Fitting a minibinder to a Clostridium sugar transporter subunit

A tyrosine on a helix offered a broad aromatic face in a site otherwise made largely of smaller side chains, among them alanine, serine, proline and valine. The site belonged to the target, PTS sugar transporter subunit IIB from Clostridium, and the binder was an 83-residue minibinder. All structures and binding effects described here were computed rather than measured.

Target sequence: MKIIIFCAAGNTARLLVEKMEIEAEARGLDIYIKIFLEGQIEKQVDELDLVLIAPEIAYILPKVKEIYEPEGIPVDVISAVDFSVVNGEKVLNFALDLLEEKEIYC

Starting binder sequence: SNEPAILVALQDPPINIPLNVLVGVAQHEKGMSREDVIQVIFKLYDMTEKEIEKFGKAKGYSQDIIELYKVVVKMVKEKIANQ

Backbone model:
């Protein structure tokens, strides 16, 4: 499972990814998460499954959807509260729910 | 007034992270500075979550901004209460 997170500055996103990876390991899930800054919205990762956007830059959502959704890659914004308290478990659940919804529609 | 204690609490790392997210969202959606956000926290400190909800809706804040204020105010209250 390959995930990109777009963020403003990276510090909170790095901590969030660490907590998501801890939770994924505890569940036996194999995940790969890469962090990009707002200015790096070009597609950079082959076989990408999901794109998440930090709440501080939620305004990039339409542009990011234009790039990735035509390729069947879901795009959404991380909950502002869950991001702000660095809740790796809830954000991982959100990611898994988005991937499950994609499979149902397809 | 609890303003000096609130300012000290806002520097605490577990509280500073949601404060920074709130400032980022409020700056983009409402053009609010960090100081503007802090001034609102002073007013909200004595409010319940229900009162914060009504205040935020009257100001035209998004639900994200409202929920972030609730998070920060709760953390500040807990920090001050434990001193």
């Amino acid at each position: 499972m390959k995930i990109i997170i777009f963020c403003a500055a990276g510090n909170t996103a790095r901590l969030l990814v660490e907590k998501m990876e801890i939770e994924a390991e505890a569940r036996g899930l194999d995940i790969y998460i890469k962090i990009f800054l707002e200015g790096q919205i070009e597609k950079q990762v082959d076989e990408l499954d999901l794109v998440l956007i930090a709440p501080e830059i939620a305004y990039i959502l339409p542009k990011v959807k234009e790039i990735y959704e035509p390729e069947g890659i879901p795009v959404d914004v991380i909950s502002a509260v869950d991001f702000s308290v660095v809740n790796g478990e809830k954000v991982l659940n959100f990611a898994l729910d988005l991937l499950e919804e994609k499979e149902i529609y397809c | 007034s609890n303003e000096p204690a609130i300012l000290v609490a806002l520097q605490d790392p577990p509280i500073n992270i949601p404060l920074n997210v709130l400032v980022g969202v409020a700056q983009h959606e409402k053009g609010m500075s960090r100081e503007d956000v802090i001034q609102v926290i002073f007013k909200l400190y004595d409010m319940t979550e229900k009162e914060i909800e009504k205040f935020g809706k009257a100001k035209g804040y998004s639900q994200d901004i409202i929920e972030l204020y609730k998070v920060v105010v709760k953390m500040v209250k807990e920090k001050i209460a434990n001193q």

The binder approached with two helices. On its helix 2, Ile17 met target Val86, Pro18 met target Ser84, and Val21 lay against target Glu56, Phe83 and Ser84, while Val25 and His28 rested on target Pro55 and Tyr59, respectively. On its helix 5, Asp64 and Leu68 shared target Ala80, and Val71 met target Val81. A script chose the mutations, making each variant from the best design so far, called the incumbent.

The variant containing Val21 to Tyr was predicted to bind far more loosely than the starting design. Valine had fitted against target Glu56, Phe83 and Ser84, but with tyrosine the binder could not be placed reliably. The phenol ring probably needed more room than this position offered.

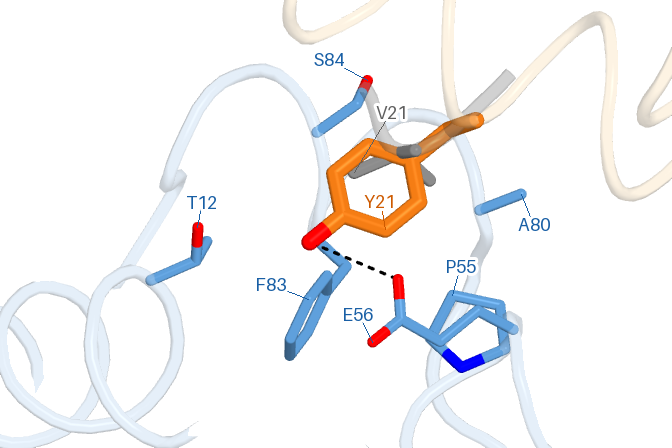
Binder Val21 to Tyr is shown near target Glu56, Phe83 and Ser84, with the old side chain gray, the new one orange and target residues blue. The close-ups each come from a single predicted structure, whose polar contacts are dashed; a bond that most other predictions lack is treated as absent in the text.

Ile17 to Val with Val71 to Ala probably left the binder holding the target much less tightly. Both mutations removed nonpolar surface, one facing target Val86 and the other target Val81, and no dependable complex emerged. Lost packing was a plausible cause, although the pair did not reveal which loss mattered.

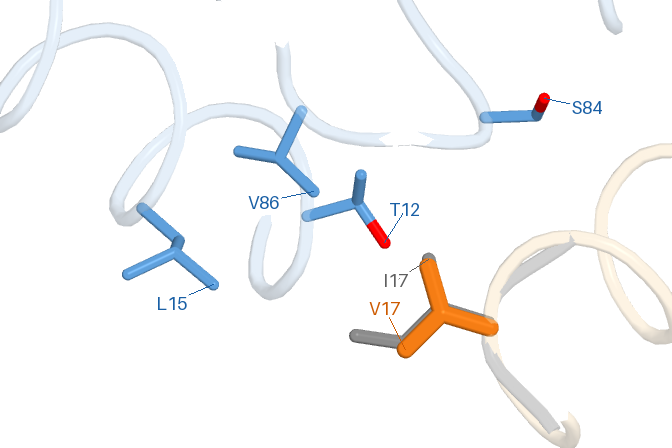
Binder Ile17 to Val is overlaid on the incumbent's pose beside target Thr12, Leu15, Ser84 and Val86.

In the calculation, Val25 to Pro appeared to compromise binding severely. Valine had rested on target Pro55, whereas the variant had no clear binding position. Proline lacks the backbone amide hydrogen that a helix uses for hydrogen bonding, so it may have distorted binder helix 2.

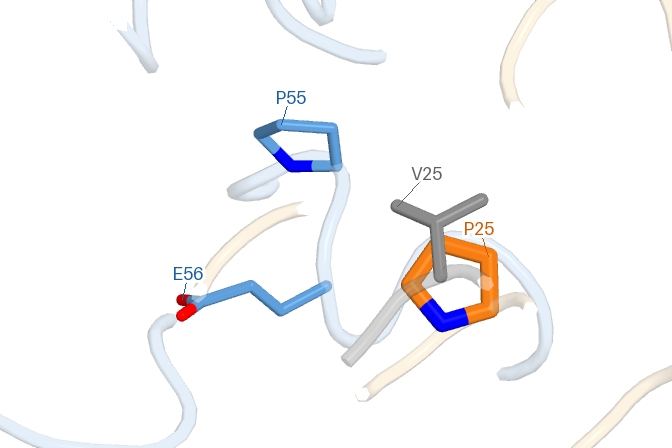
Binder Val25 to Pro is shown with target Pro55 and Glu56.

The sequence carrying Leu68 to Tyr and Met75 to Tyr was predicted to bind far more weakly. Leucine had contacted target Ala80, and methionine had only grazed target Val85. Two aromatic rings on helix 5 may have been too bulky, but the modelled complex was too uncertain to show this.

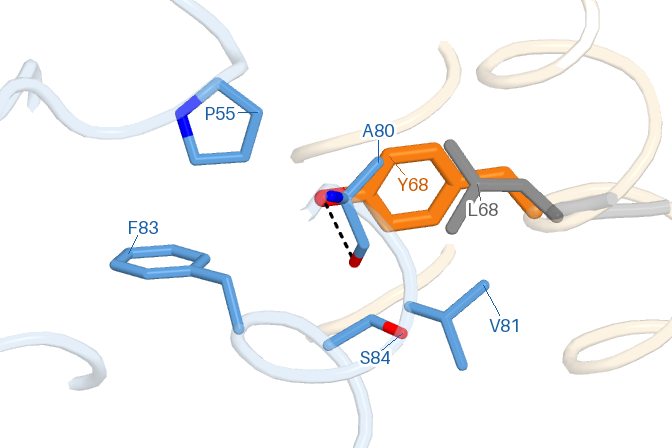
Binder Leu68 to Tyr is shown near target Ala80, Val81, Phe83 and Ser84.

His28 to Met with Glu67 to Asp probably left the binder holding the target more tightly, and this variant became the incumbent. Histidine had leaned on target Tyr59 alone, while methionine lay along Ile57, Ala58 and Tyr59. Binder residue 67 merely brushed target Val81 before and after. The broader packing of a flexible, nonpolar chain offered a reasonable explanation, but the gain belonged to the pair, and both mutations were carried forward.

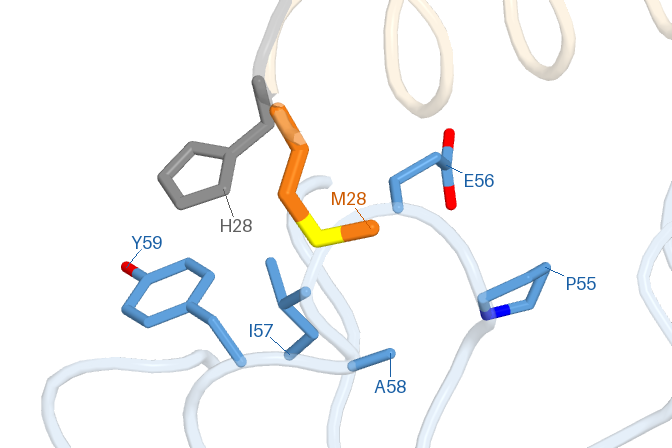
Binder His28 to Met is shown beside the target stretch from Pro55 to Tyr59.

By prediction, Pro18 to His with Asn20 to His greatly impaired binding. Proline had sat against target Ser84, with asparagine in slight contact with target Glu56. The variant found no trustworthy placement. An imidazole ring may have crowded Ser84, though neither histidine was tested alone.

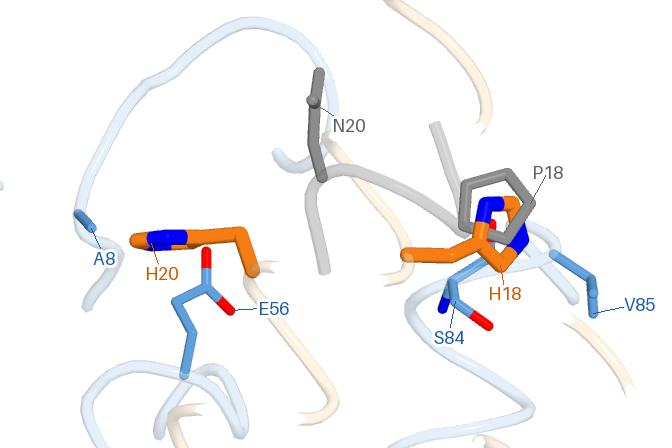
Binder Pro18 to His and Asn20 to His are shown with target Ala8, Glu56, Ser84 and Val85.

The variant containing Gly24 to Asn and Leu68 to Trp had far weaker computed binding. Glycine had just reached target Glu56, and leucine had lain on target Ala80. The new contacts could not be assigned, but added bulk on both helices might have held the binder away from the surface.

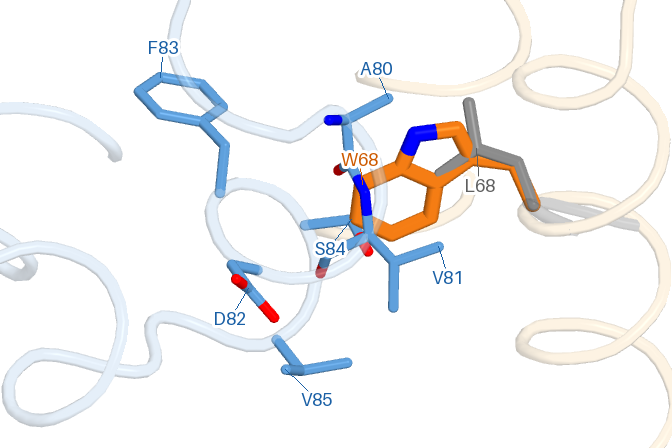
Binder Leu68 to Trp is overlaid on the incumbent's pose beside target residues Ala80 through Val85.

Pro18 to Ala probably tightened binding, and this variant became the incumbent. Alanine kept the contact with target Ser84, while neighbouring binder Ile17 lost its close packing against target Val86. The contacts therefore did not explain the gain. Alanine may have suited the backbone of helix 2 better while remaining small enough to sit against the serine.

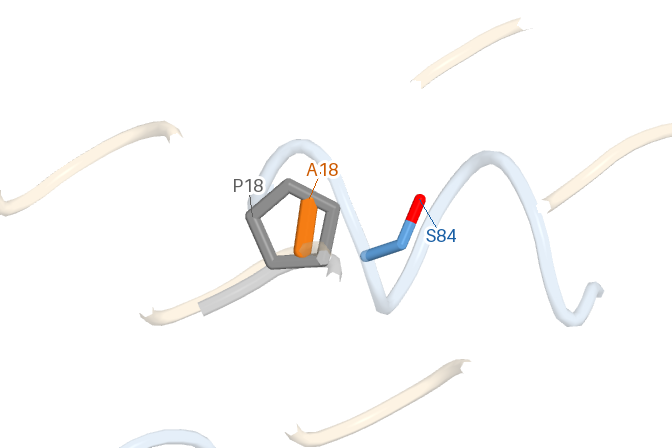
Binder Pro18 to Ala is shown against target Ser84.

In the calculation, Ala18 to Asn appeared to weaken binding sharply. The alanine methyl group had touched target Ser84, whereas asparagine left the binder's position unresolved. An amide can hydrogen-bond to serine in principle, but its size and poorer helix propensity probably counted for more here.

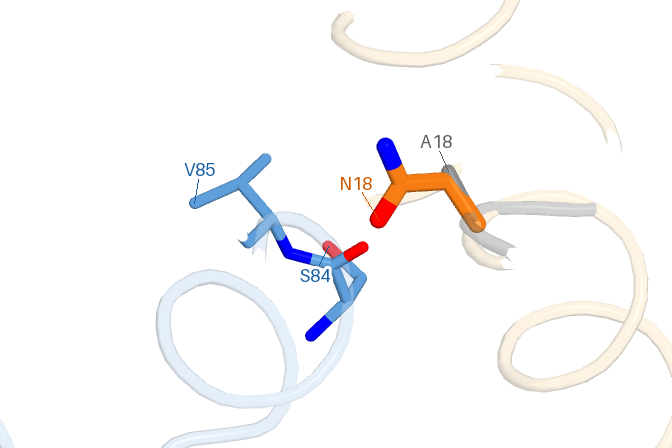
Binder Ala18 to Asn is overlaid on the incumbent's pose near target Ser84 and Val85.

The sequence with Ile17 to Gln and Asp67 to Val was predicted to bind much more loosely. Isoleucine had by now only skimmed target Thr12, Leu15, Ser84 and Val86, as aspartate had target Val81. No credible complex was obtained, and such light contacts did not readily explain so large a loss.

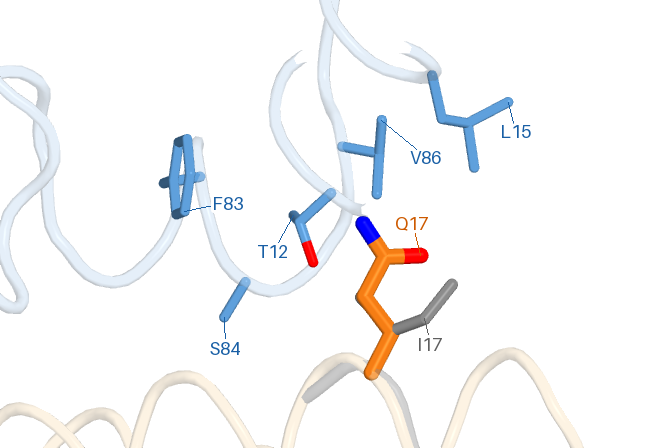
Binder Ile17 to Gln is overlaid on the incumbent's pose among target Thr12, Leu15, Phe83, Ser84 and Val86.

Ala18 to Asn with Val21 to Glu probably left binding far weaker. Alanine had met target Ser84, and valine target Phe83 and Ser84, but the variant could not be positioned with certainty. Burying a carboxylate beside phenylalanine would be costly. However, Asn18 had already been very damaging alone, so the glutamate's share remained unknown.

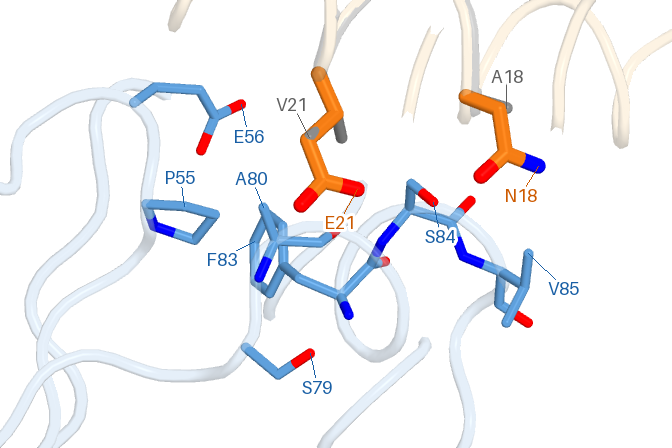
Binder Val21 to Glu and Ala18 to Asn are overlaid on the incumbent's pose near target Glu56, Phe83 and Ser84.

According to the model, Val71 to Ile compromised binding heavily. Both side chains lay against target Val81, so the contacts gave no clear reason. One extra methylene group may have disturbed the seating of helix 5, a reminder that a chemically conservative mutation need not have a small effect.

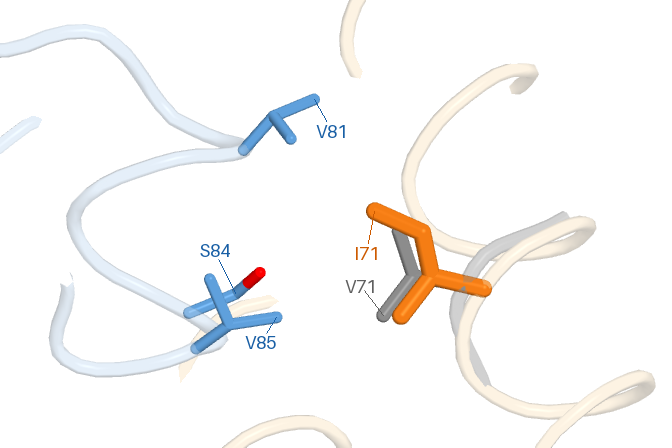
Binder Val71 to Ile is shown with target Val81, Ser84 and Val85.

The variant carrying Asp64 to Gln and Leu68 to Tyr was expected to bind far less tightly. Both original residues had pressed on target Ala80, and their replacements yielded no reliable arrangement. Alanine lets a partner approach closely, so larger side chains may have had nowhere to go.

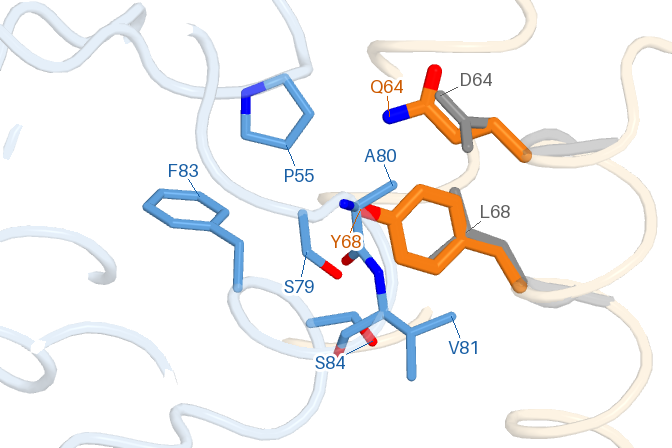
Binder Leu68 to Tyr and Asp64 to Gln are overlaid on the incumbent's pose around target Ser79, Ala80 and Val81.

Asp67 to Asn with Leu68 to Met probably loosened binding greatly. Binder residue 67 stayed in marginal contact with target Val81, while methionine extended leucine's contact with target Ala80 to include Val81 and Ser84. Wider contact thus did not ensure a better prediction. The lost charge or the cost of ordering a flexible chain could have been responsible.

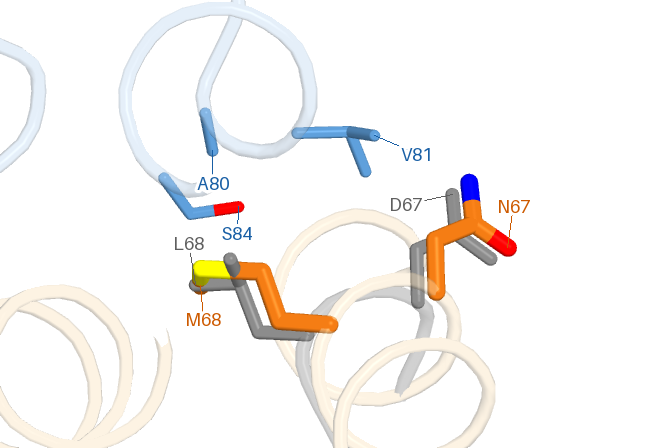
Binder Leu68 to Met and Asp67 to Asn are shown with target Ala80, Val81 and Ser84.

In the calculation, Val21 to Ser with Gly24 to Asn appeared to damage binding severely. Valine had nestled against target Phe83 and Ser84, and glycine had grazed target Glu56. The variant had no settled placement. Serine probably gave up useful nonpolar packing, although Asn24 had also occurred in an earlier unfavorable pair.

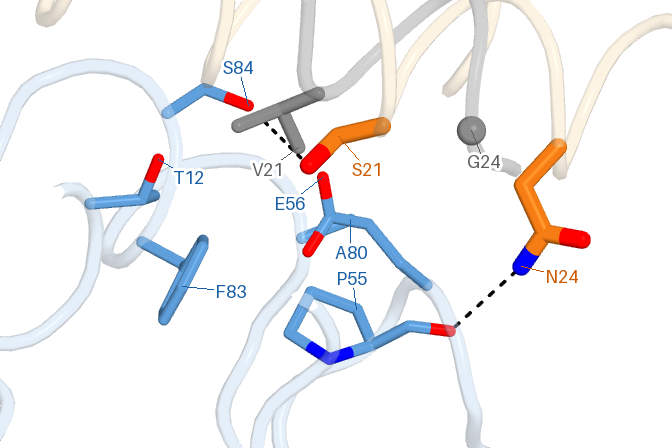
Binder Val21 to Ser and Gly24 to Asn are shown near target Pro55, Glu56, Phe83 and Ser84.

The sequence containing Ala18 to Gly was predicted to bind far more loosely. The mutation deleted the methyl group that had met target Ser84, and the complex became uncertain. Glycine may also have made the helix more flexible. Taken with proline and asparagine, this result suggested a need for a small, helix-favoring side chain.

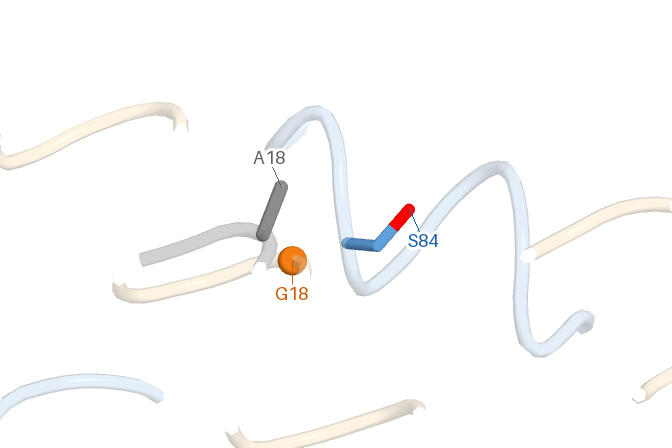
Binder Ala18 to Gly is shown beside target Ser84.

Asp64 to Phe with Leu68 to Tyr probably left the binder with a much weaker hold. Aromatic rings replaced both partners of target Ala80, and no convincing bound structure resulted. Crowding again seemed plausible. Every variant containing Tyr68 had fared badly, although each had carried a second mutation.

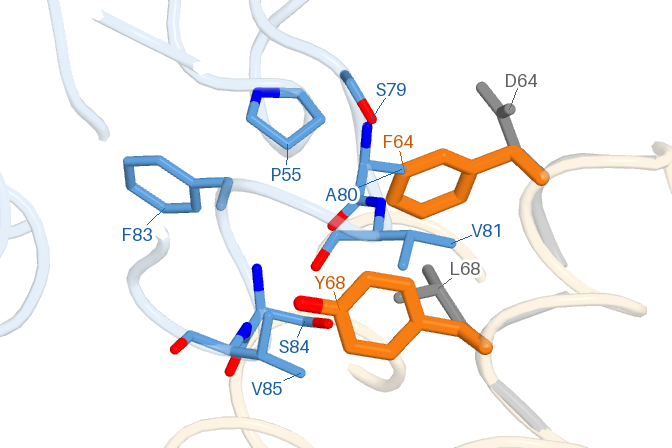
Binder Leu68 to Tyr and Asp64 to Phe are overlaid on the incumbent's pose near target Ser79, Ala80, Val81 and Ser84.

By prediction, Val71 to Tyr cut binding drastically. Valine had rested on target Val81, but tyrosine's contacts could not be established. Since isoleucine had also been unfavorable, as had alanine within a pair, the position seemed closely matched to the size of valine.

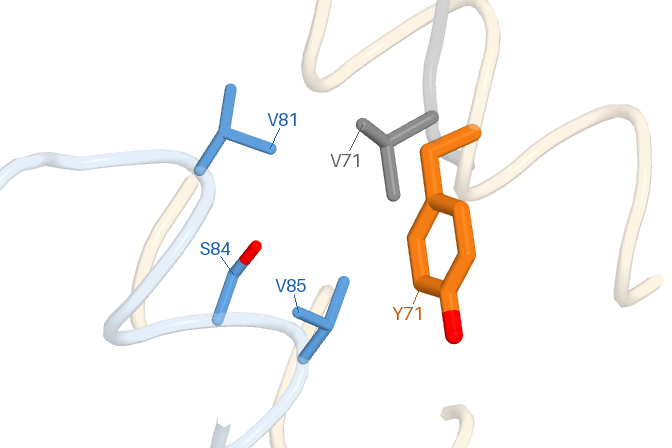
Binder Val71 to Tyr is shown with target Val81, Ser84 and Val85.

The variant containing Met28 to Lys was predicted to bind more loosely, a clear loss though milder than the others. Methionine in the incumbent had spanned target Glu56, Ile57, Ala58 and Tyr59, whereas lysine retained only Tyr59. Despite the nearby glutamate, its charged tip may have preferred water to lying along this surface.

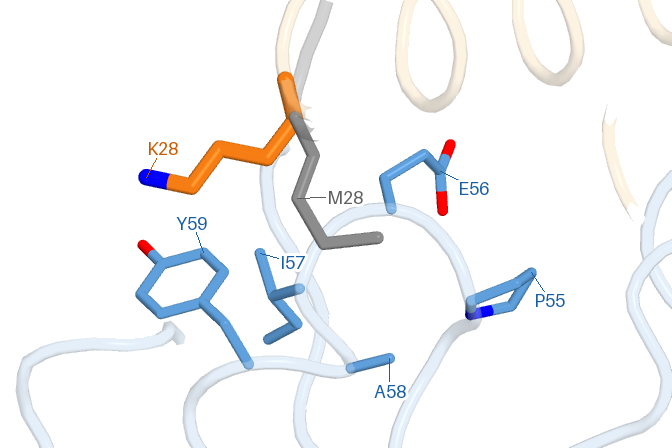
Binder Met28 to Lys is shown beside the target stretch from Pro55 to Tyr59.

The best design overall carried Pro18 to Ala, His28 to Met and Glu67 to Asp. It was predicted to bind far better than the starting design, and its interface was modelled with confidence.

Final binder sequence: SNEPAILVALQDPPINIALNVLVGVAQMEKGMSREDVIQVIFKLYDMTEKEIEKFGKAKGYSQDIIDLYKVVVKMVKEKIANQ

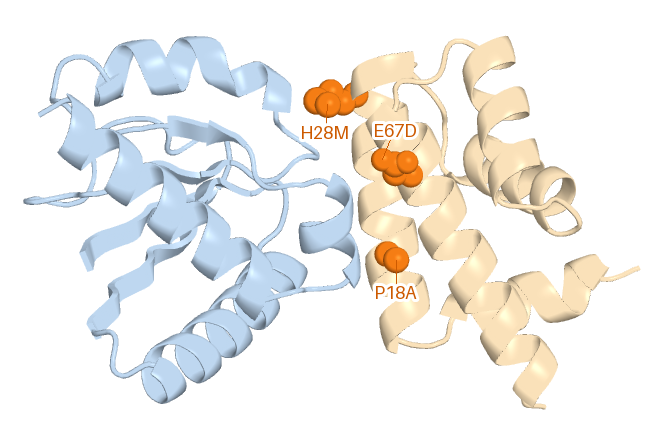
The whole final complex is shown with the target pale blue, the binder pale orange and the side chains that differ from the start as orange spheres.

The predictions favored a closely fitted, mostly nonpolar face on two binder helices. On helix 2, this meant a small, helix-favoring alanine at position 18 against target Ser84, a compact valine at 21 against target Phe83 and Ser84, and another at 25 against target Pro55 and Glu56. Position 28 did best with a flexible, uncharged methionine lying along target Glu56 through Tyr59. On helix 5, the favored design kept Asp64 and Leu68 on target Ala80 and Val71 on target Val81, with Asp67 at the margin.

The predictions argued against proline at binder position 25, glycine or asparagine at 18, lysine at 28, tyrosine at 21 and side chains larger than valine at 71. On the less direct evidence of paired mutations, they also discouraged polar residues at 21, changes to Ile17 or Gly24, and added bulk around target Ala80.